Engineer: The surface this binder covers spans two helices, strands and nearby loops of a VOC family protein from Eubacteriales. The binder is an 89-residue minibinder with three helices.

Target sequence: MANERIQGCGFHHLALRVRDFDRSFAFYTQTLGFKLRTSWGEGDKHVALLDIGDGGCIELFAGGAETQPEGLFWHVAFKAADVDAAFAAARAAGAEEHIAPKDVLLGDGDVKIPARIAFVRGFDGELLEFFCEKE

Starting binder: VSSSTTVSYTPAERRALRAMQREVARAQRAGPGTPEADRADDAYDRALEEYNELRVRNAERAERSGVRVGSLESFRRVLEASARFFNRR

In silico complex, binder last:
């Protein structure tokens, strides 16, 4: 259903700042398969807008601090048809395991969502979820 | 004063970045599932691989010259793991 209060509302992007731009860029593009839509700047001012496959984007900023506190936005979830394959690819590239692939049932009322999930941490500690709603 | 956390981009690296953007736009204009979109996706993949290879070489040169470039080993691991994983098909 379209949002009647904010016309045309949808996720456009989530931005993060990373301490090692080249490594993170390779992870999000080559490992996870996000596609470079556009970029600007260079060095510590480099920004890349990466399409995750459906028009939603990760906006990747260089110049991140060595350590960053946990943010109020706790994690991001990407839809993945094969959660186990996505998890394995991220793990092979060096992302830290947080939750190995498992089945869950979301909701405790009349609406329940069976799903398969997995979590890894990116190289700056960002919590990334692979999520598939089961039919 | 420029930061020492990343190295400057070469003309070849900039050309590869432009090629990636061009091929994404070409695939979007052609529409998913078309032969033209498939060709653009293949060209994008080649440009992406070329870009990351050039970045690794640039980082290796900078490291030999005493410039800190982050974890070169970890960067290489990302590239090697991706090639190994997707080449299985």
């Amino acid at each position: 259903m379209a949002n009647e209060r904010i016309q045309g509302c949808g996720f456009h992007h989530l931005a993060l700042r990373v301490r090692d731009f080249d490594r993170s860029f390779a992870f999000y593009t080559q490992t996870l398969g996000f596609k470079l839509r556009t970029s600007w700047g260079e060095g510590d001012k480099h920004v890349a807008l990466l399409d995750i496959g459906d028009g939603g984007c990760i906006e990747l900023f260089a110049g991140g601090a060595e350590t960053q506190p946990e943010g109020l936005f706790w994690h991001v979830a990407f839809k993945a048809a094969d959660v186990d394959a996505a998890f394995a690819a991220a793990r092979a590239a060096g992302a830290e395991e947080h939750i190995a692939p498992k089945d869950v049932l979301l909701g405790d009322g009349d609406v329940k969502i069976p799903a398969r999930i997995a979590f890894v941490r990116g190289f700056d500690g960002e919590l990334l979820e692979f999520f598939c709603e089961k039919e | 004063v420029s930061s020492s956390t990343t190295v400057s981009y070469t003309p070849a690296e900039r050309r590869a970045l432009r090629a990636m953007q061009r091929e994404v736009a070409r695939a979007q204009r052609a529409g998913p599932g078309t032969p033209e979109a498939d060709r653009a996706d293949d060209a994008y993949d080649r440009a992406l691989e070329e870009y990351n290879e050039l970045r690794v070489r640039n980082a290796e040169r900078a490291e030999r010259s005493g410039v800190r470039v982050g974890s070169l080993e970890s960067f290489r691991r990302v590239l090697e793991a991706s090639a190994r994983f997707f080449n299985r098909r």

Analyst: Every structure and outcome here is computed, and none is measured. Each candidate is compared with the parent sequence, the best binder so far.

Engineer: Is N52K+S82H deleterious to binding?

Analyst: Yes, severely so in the prediction. Binder N52 in helix 2 and S82 in helix 3 hydrogen-bond to target Q30 and T31, respectively. Their larger replacements still touch Q30 but make neither bond. Either mutation could be responsible.

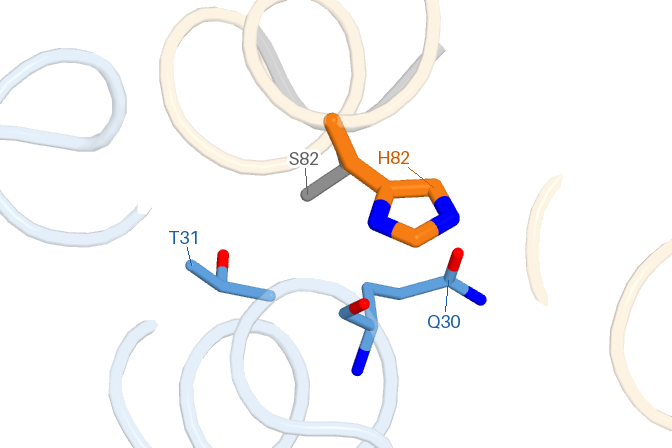
S82H beside target Q30 and T31, with the old side chain gray, the new one orange and target residues blue. Each close-up shows one of several predicted models, with close polar atoms joined by dashes; the text follows the consensus of the predictions, so the two can differ.

Engineer: Does L48K outperform the parent sequence?

Analyst: No, it is predicted to underperform badly. Binder L48 in helix 2 rests against target T29 and Q30, while lysine only grazes them. Binder S82 also loses its hydrogen bond to target T31.

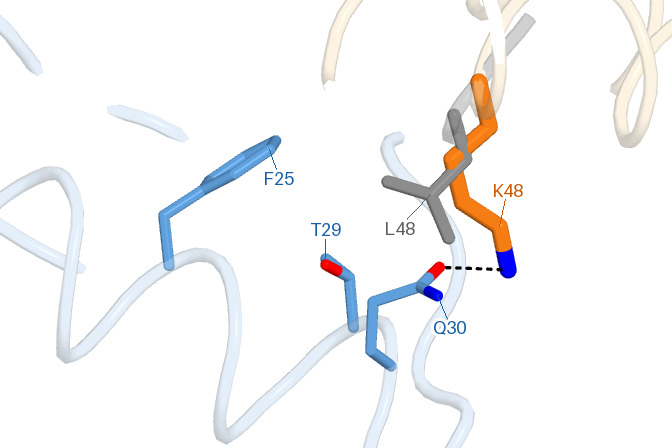
L48K with target F25, T29 and Q30.

Engineer: What's the effect of F75L on binding?

Analyst: Neutral, as modelled. Binder F75 in helix 3 lies against target D22, R23 and A26. Leucine keeps only the D22 contact, so the ring seems dispensable. The parent sequence stays.

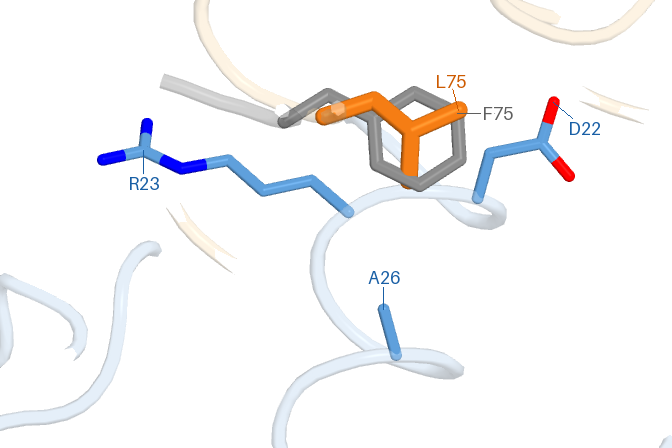
F75L with target D22, R23 and A26.

Engineer: Is R14S+Q28R deleterious?

Analyst: No, it is predicted to be advantageous, and both helix 1 mutations carry forward. Binder S14 gives up a salt bridge to target E42. Binder R28 forms one with target D51, which glutamine hardly reached. That pairing may outweigh both the loss and the nearby positive charge of target R37, though neither mutation is tested alone.

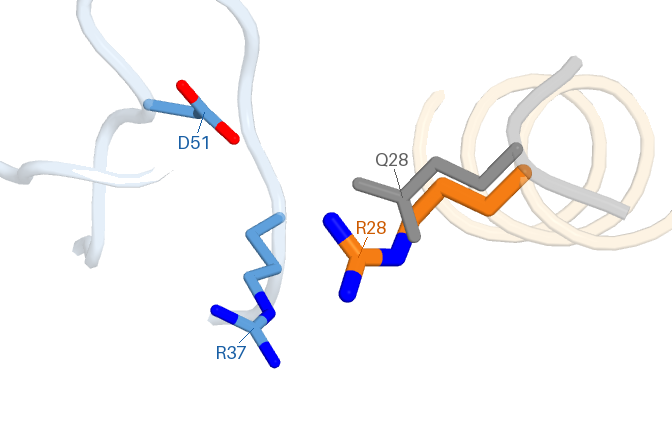
Q28R with target R37 and D51.

Engineer: Does Y44F outperform the parent sequence?

Analyst: No, its predicted binding is weaker. Either ring at this helix 2 position contacts target K35 and L36, but only tyrosine has a hydroxyl to hydrogen-bond with the L36 backbone. Losing that bond probably explains the decline.

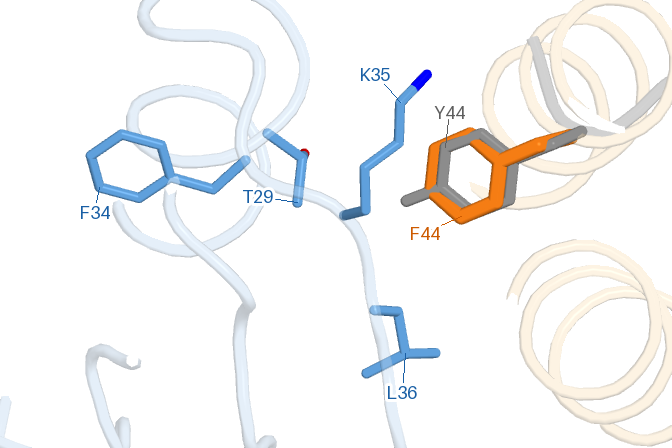
Y44F with target T29, F34, K35 and L36.

Engineer: What's the effect of N52R+F75I?

Analyst: Strongly negative, by prediction. Binder N52 touches target F25 and A26 and hydrogen-bonds to Q30, whereas arginine only brushes Q30. Binder I75 keeps target D22 and R23 but loses A26, and neighbouring S74 loses its hydrogen bond to target R23. The two mutations' effects cannot be separated.

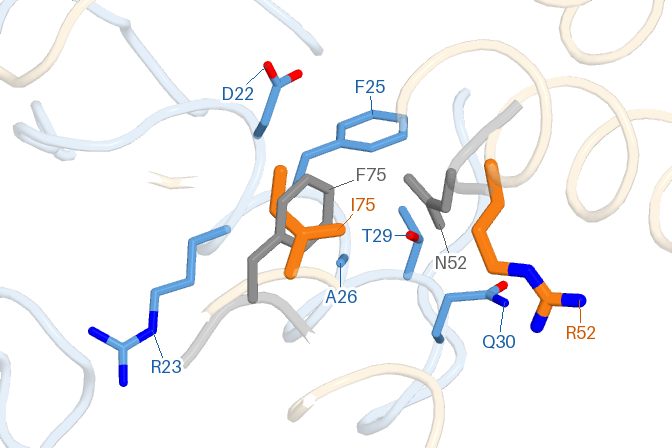
N52R+F75I with target D22, R23, F25, A26, T29 and Q30.

Engineer: Is L48N deleterious to binding?

Analyst: No, it is computed to be advantageous and joins the parent sequence. Leucine's packing against target F25, T29 and Q30 gives way to a hydrogen bond and contact with T29. Binder Y44 also gains a bond to the target F34 backbone. Given the lysine result, the site seems to suit a short polar group rather than a long charged one.

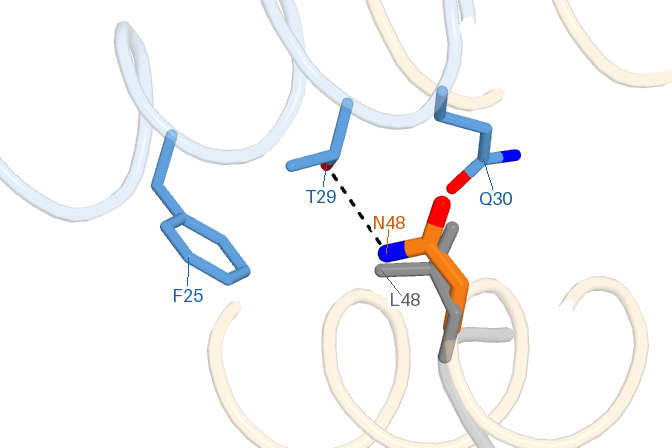
L48N with target F25, T29 and Q30.

Engineer: Does Q21S+N52L outperform the parent sequence?

Analyst: No, it is predicted to underperform. In helix 1, binder S21 still touches target L36 but lacks glutamine's contact with T38 and hydrogen bond to S39. Binder L52 packs against target F25, A26 and Q30 but cannot hydrogen-bond to Q30. The added packing apparently fails to repay the lost bonds.

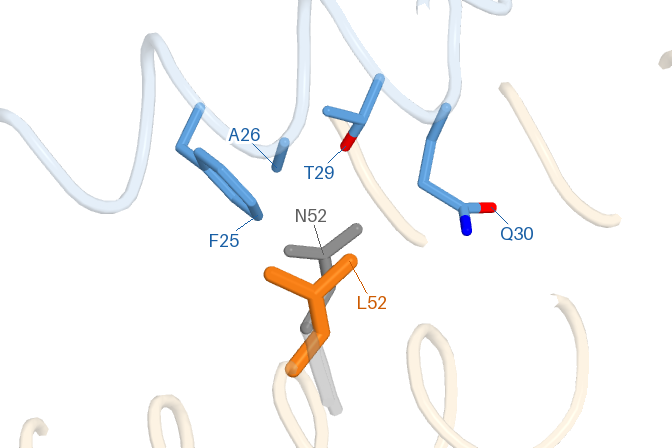
N52L with target F25, A26, T29 and Q30.

Engineer: What's the effect of Y9F+R28I?

Analyst: Strongly negative in the prediction. In the parent sequence, binder loop residue Y9 hydrogen-bonds to target H46, and binder R28 pairs with target D51. Neither replacement can make those bonds, but this candidate cannot be placed reliably on the target, so its contacts are unknown.

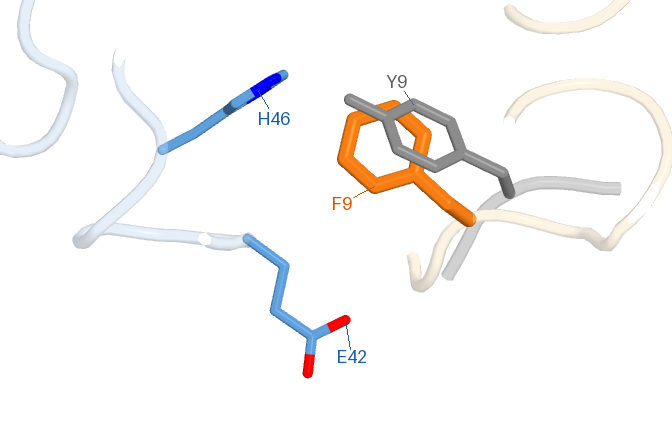
Y9F with target E42 and H46.

Engineer: Is S14R+A59K deleterious?

Analyst: No, predicted binding improves, and both mutations are kept. Binder R14 recovers its salt bridge to target E42. In helix 2, binder K59 bridges to target D20 and D22, where alanine had no lasting contact. Both match positive charge to acidic surface, so either or both may supply the gain.

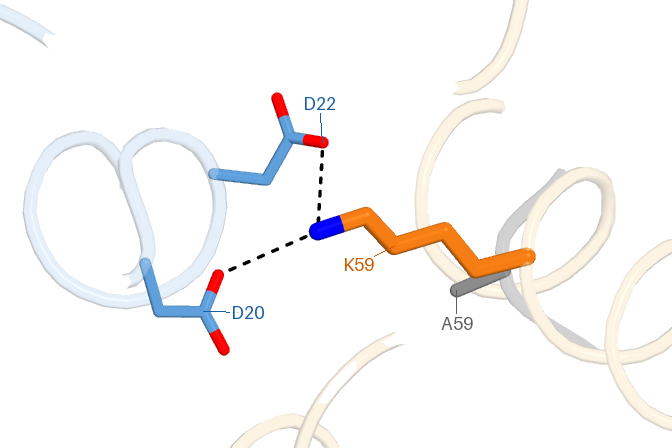
A59K with target D20 and D22.

Engineer: Does M20V outperform the parent sequence?

Analyst: No, it underperforms as modelled. From helix 1, binder M20 spans target F25 and L36, while valine reaches only L36. Neighbouring binder residues L17, Q21 and V24 lose contacts too. This hydrophobic patch probably needs the longer side chain.

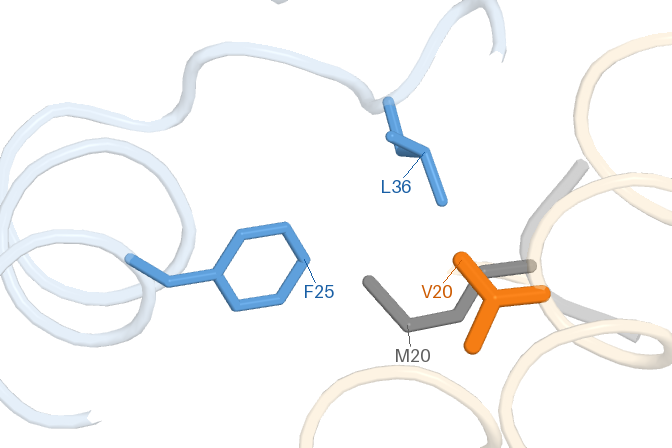
M20V with target F25 and L36.

Engineer: What's the effect of Q21N+F85Y?

Analyst: Negative, by prediction. Binder N21, a carbon shorter than glutamine, loses the hydrogen bond to target S39 and only skims L36 and T38. In helix 3, binder Y85 keeps the contact with target A89 and adds a bond to the target A85 backbone. Lost reach at position 21 would fit the serine candidate too, but neither isolates it.

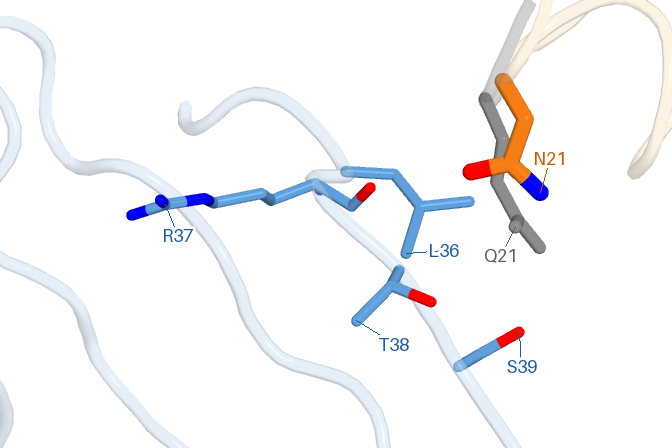
Q21N with target L36, R37, T38 and S39.

Engineer: Is S4A+T6D deleterious?

Analyst: No, it is predicted to be neutral and is not kept. Both sit in the binder's opening loop. Position 4 has only glancing contact before and after, and binder D6 lies against target G43 as threonine did.

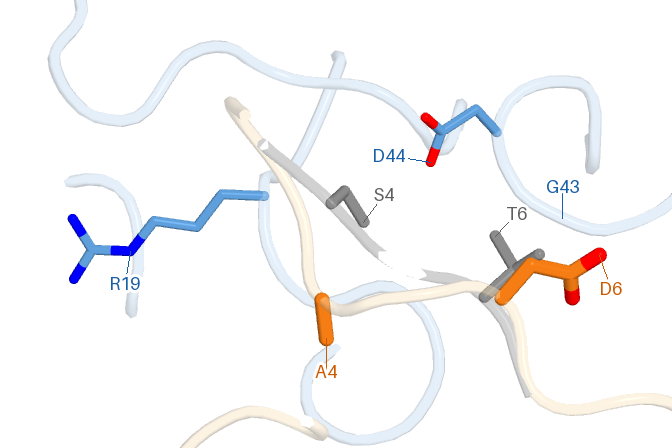
S4A+T6D with target R19, G43 and D44.

Engineer: Does V7S+N52H outperform the parent sequence?

Analyst: No, its predicted binding is far weaker. Binder loop position 7 makes no stable contact either way. Binder H52 touches target F25, A26 and Q30 but loses asparagine's bond to Q30, and binder N48 rearranges its hydrogen bonds. Position 52 is the likelier cause, though V7S cannot be excluded.

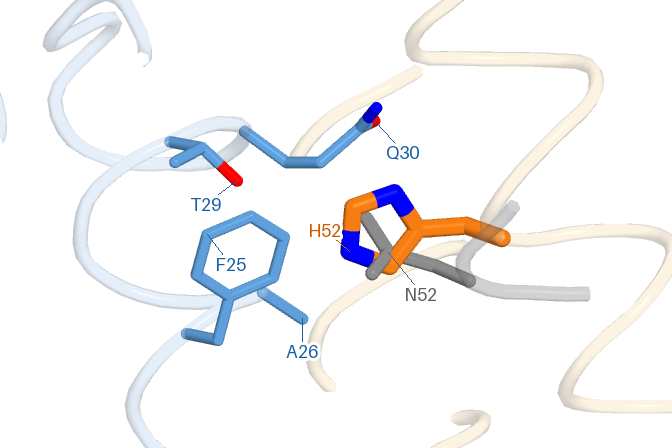
N52H with target F25, A26, T29 and Q30.

Engineer: What's the effect of R28Y+R77Y?

Analyst: Negative, as computed. Binder Y28 touches target R37 and D51, but the D51 salt bridge becomes a hydrogen bond. In helix 3, binder Y77 keeps target A92 and A93 but loses arginine's bond to the target R91 backbone and its contact with G94. Either loss could matter.

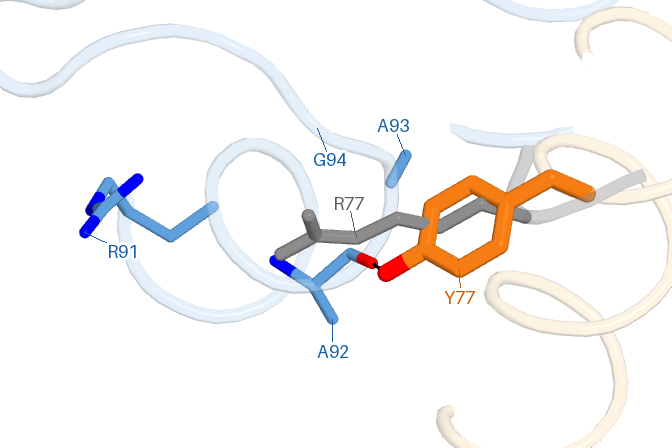
R77Y with target R91, A92, A93 and G94.

Engineer: Is F85M+F86A deleterious?

Analyst: No, it is neutral in the prediction, so the parent sequence stays. Binder M85 covers target A89 as phenylalanine did. Binder F86, just past helix 3, only grazes target Q30, so alanine probably gives up little by losing touch.

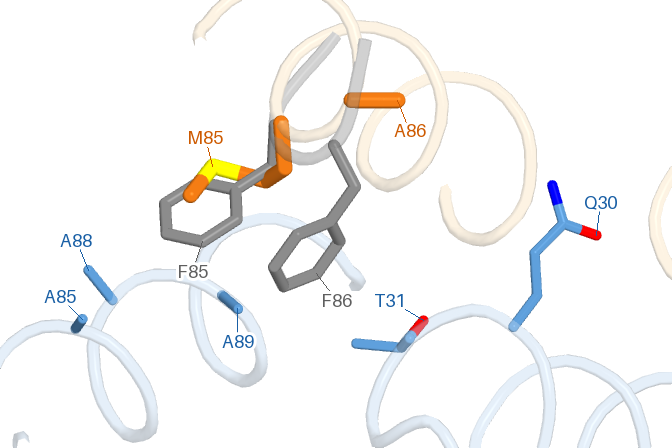
F85M+F86A with target Q30, T31, A85, A88 and A89.

Engineer: Does F75E outperform the parent sequence?

Analyst: No, it is predicted to underperform by a wide margin. Binder F75 rests on target D22 and R23. Glutamate loses R23 and puts a negative charge beside D22. Since leucine was tolerated, charge repulsion is a likelier cause than the missing ring.

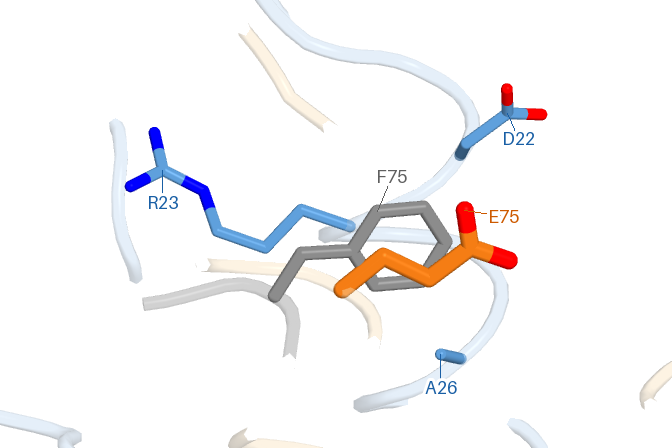
F75E with target D22, R23 and A26.

Engineer: Which design is best overall?

Analyst: The one carrying Q28R+L48N+A59K, with binder R14 restored. It is predicted to bind far better than the start, and its interface is modelled with confidence.

Final binder: VSSSTTVSYTPAERRALRAMQREVARARRAGPGTPEADRADDAYDRANEEYNELRVRNKERAERSGVRVGSLESFRRVLEASARFFNRR

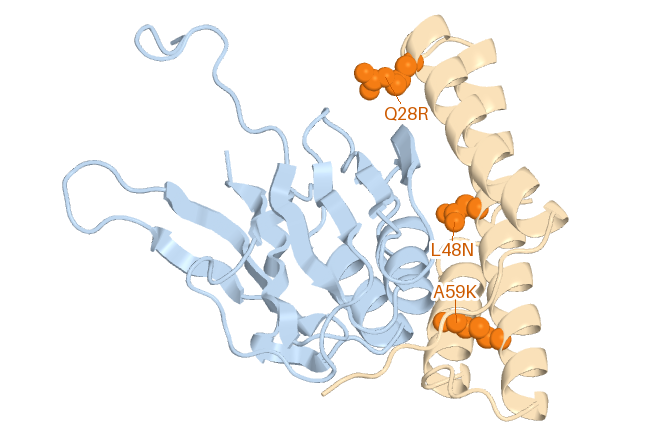
The final complex, with the target pale blue, the binder pale orange and the Q28R+L48N+A59K side chains as orange spheres.

Engineer: What does this target want from a binder?

Analyst: The predictions favor positive side chains facing its acidic residues: binder R14 at target E42, binder R28 at target D51, and binder R55 and K59 around target D22, with K59 also reaching D20.

They favor hydrogen-bonding groups of suitable length, most clearly binder Y44 at the target F34 and L36 backbone, and binder N48 at target T29. Binder Q21, N52 and S82 bond to target S39, Q30 and T31, respectively, and appear worth keeping, though their evidence comes from paired mutations.

For packing, they favor a long hydrophobic residue at binder position 20, over target F25 and L36, and phenylalanine or leucine at binder position 75. Binder R77, V78 and A81 hold helix 3 against the region around target A92 and A93. Binder positions 4, 6, 85 and 86 tolerate some change.

On the binder, the predictions argue against an acid at 75, lysine at 48, removing the hydroxyl at 44 and shortening 20. Every candidate that shortens 21 or replaces N52 also fares worse.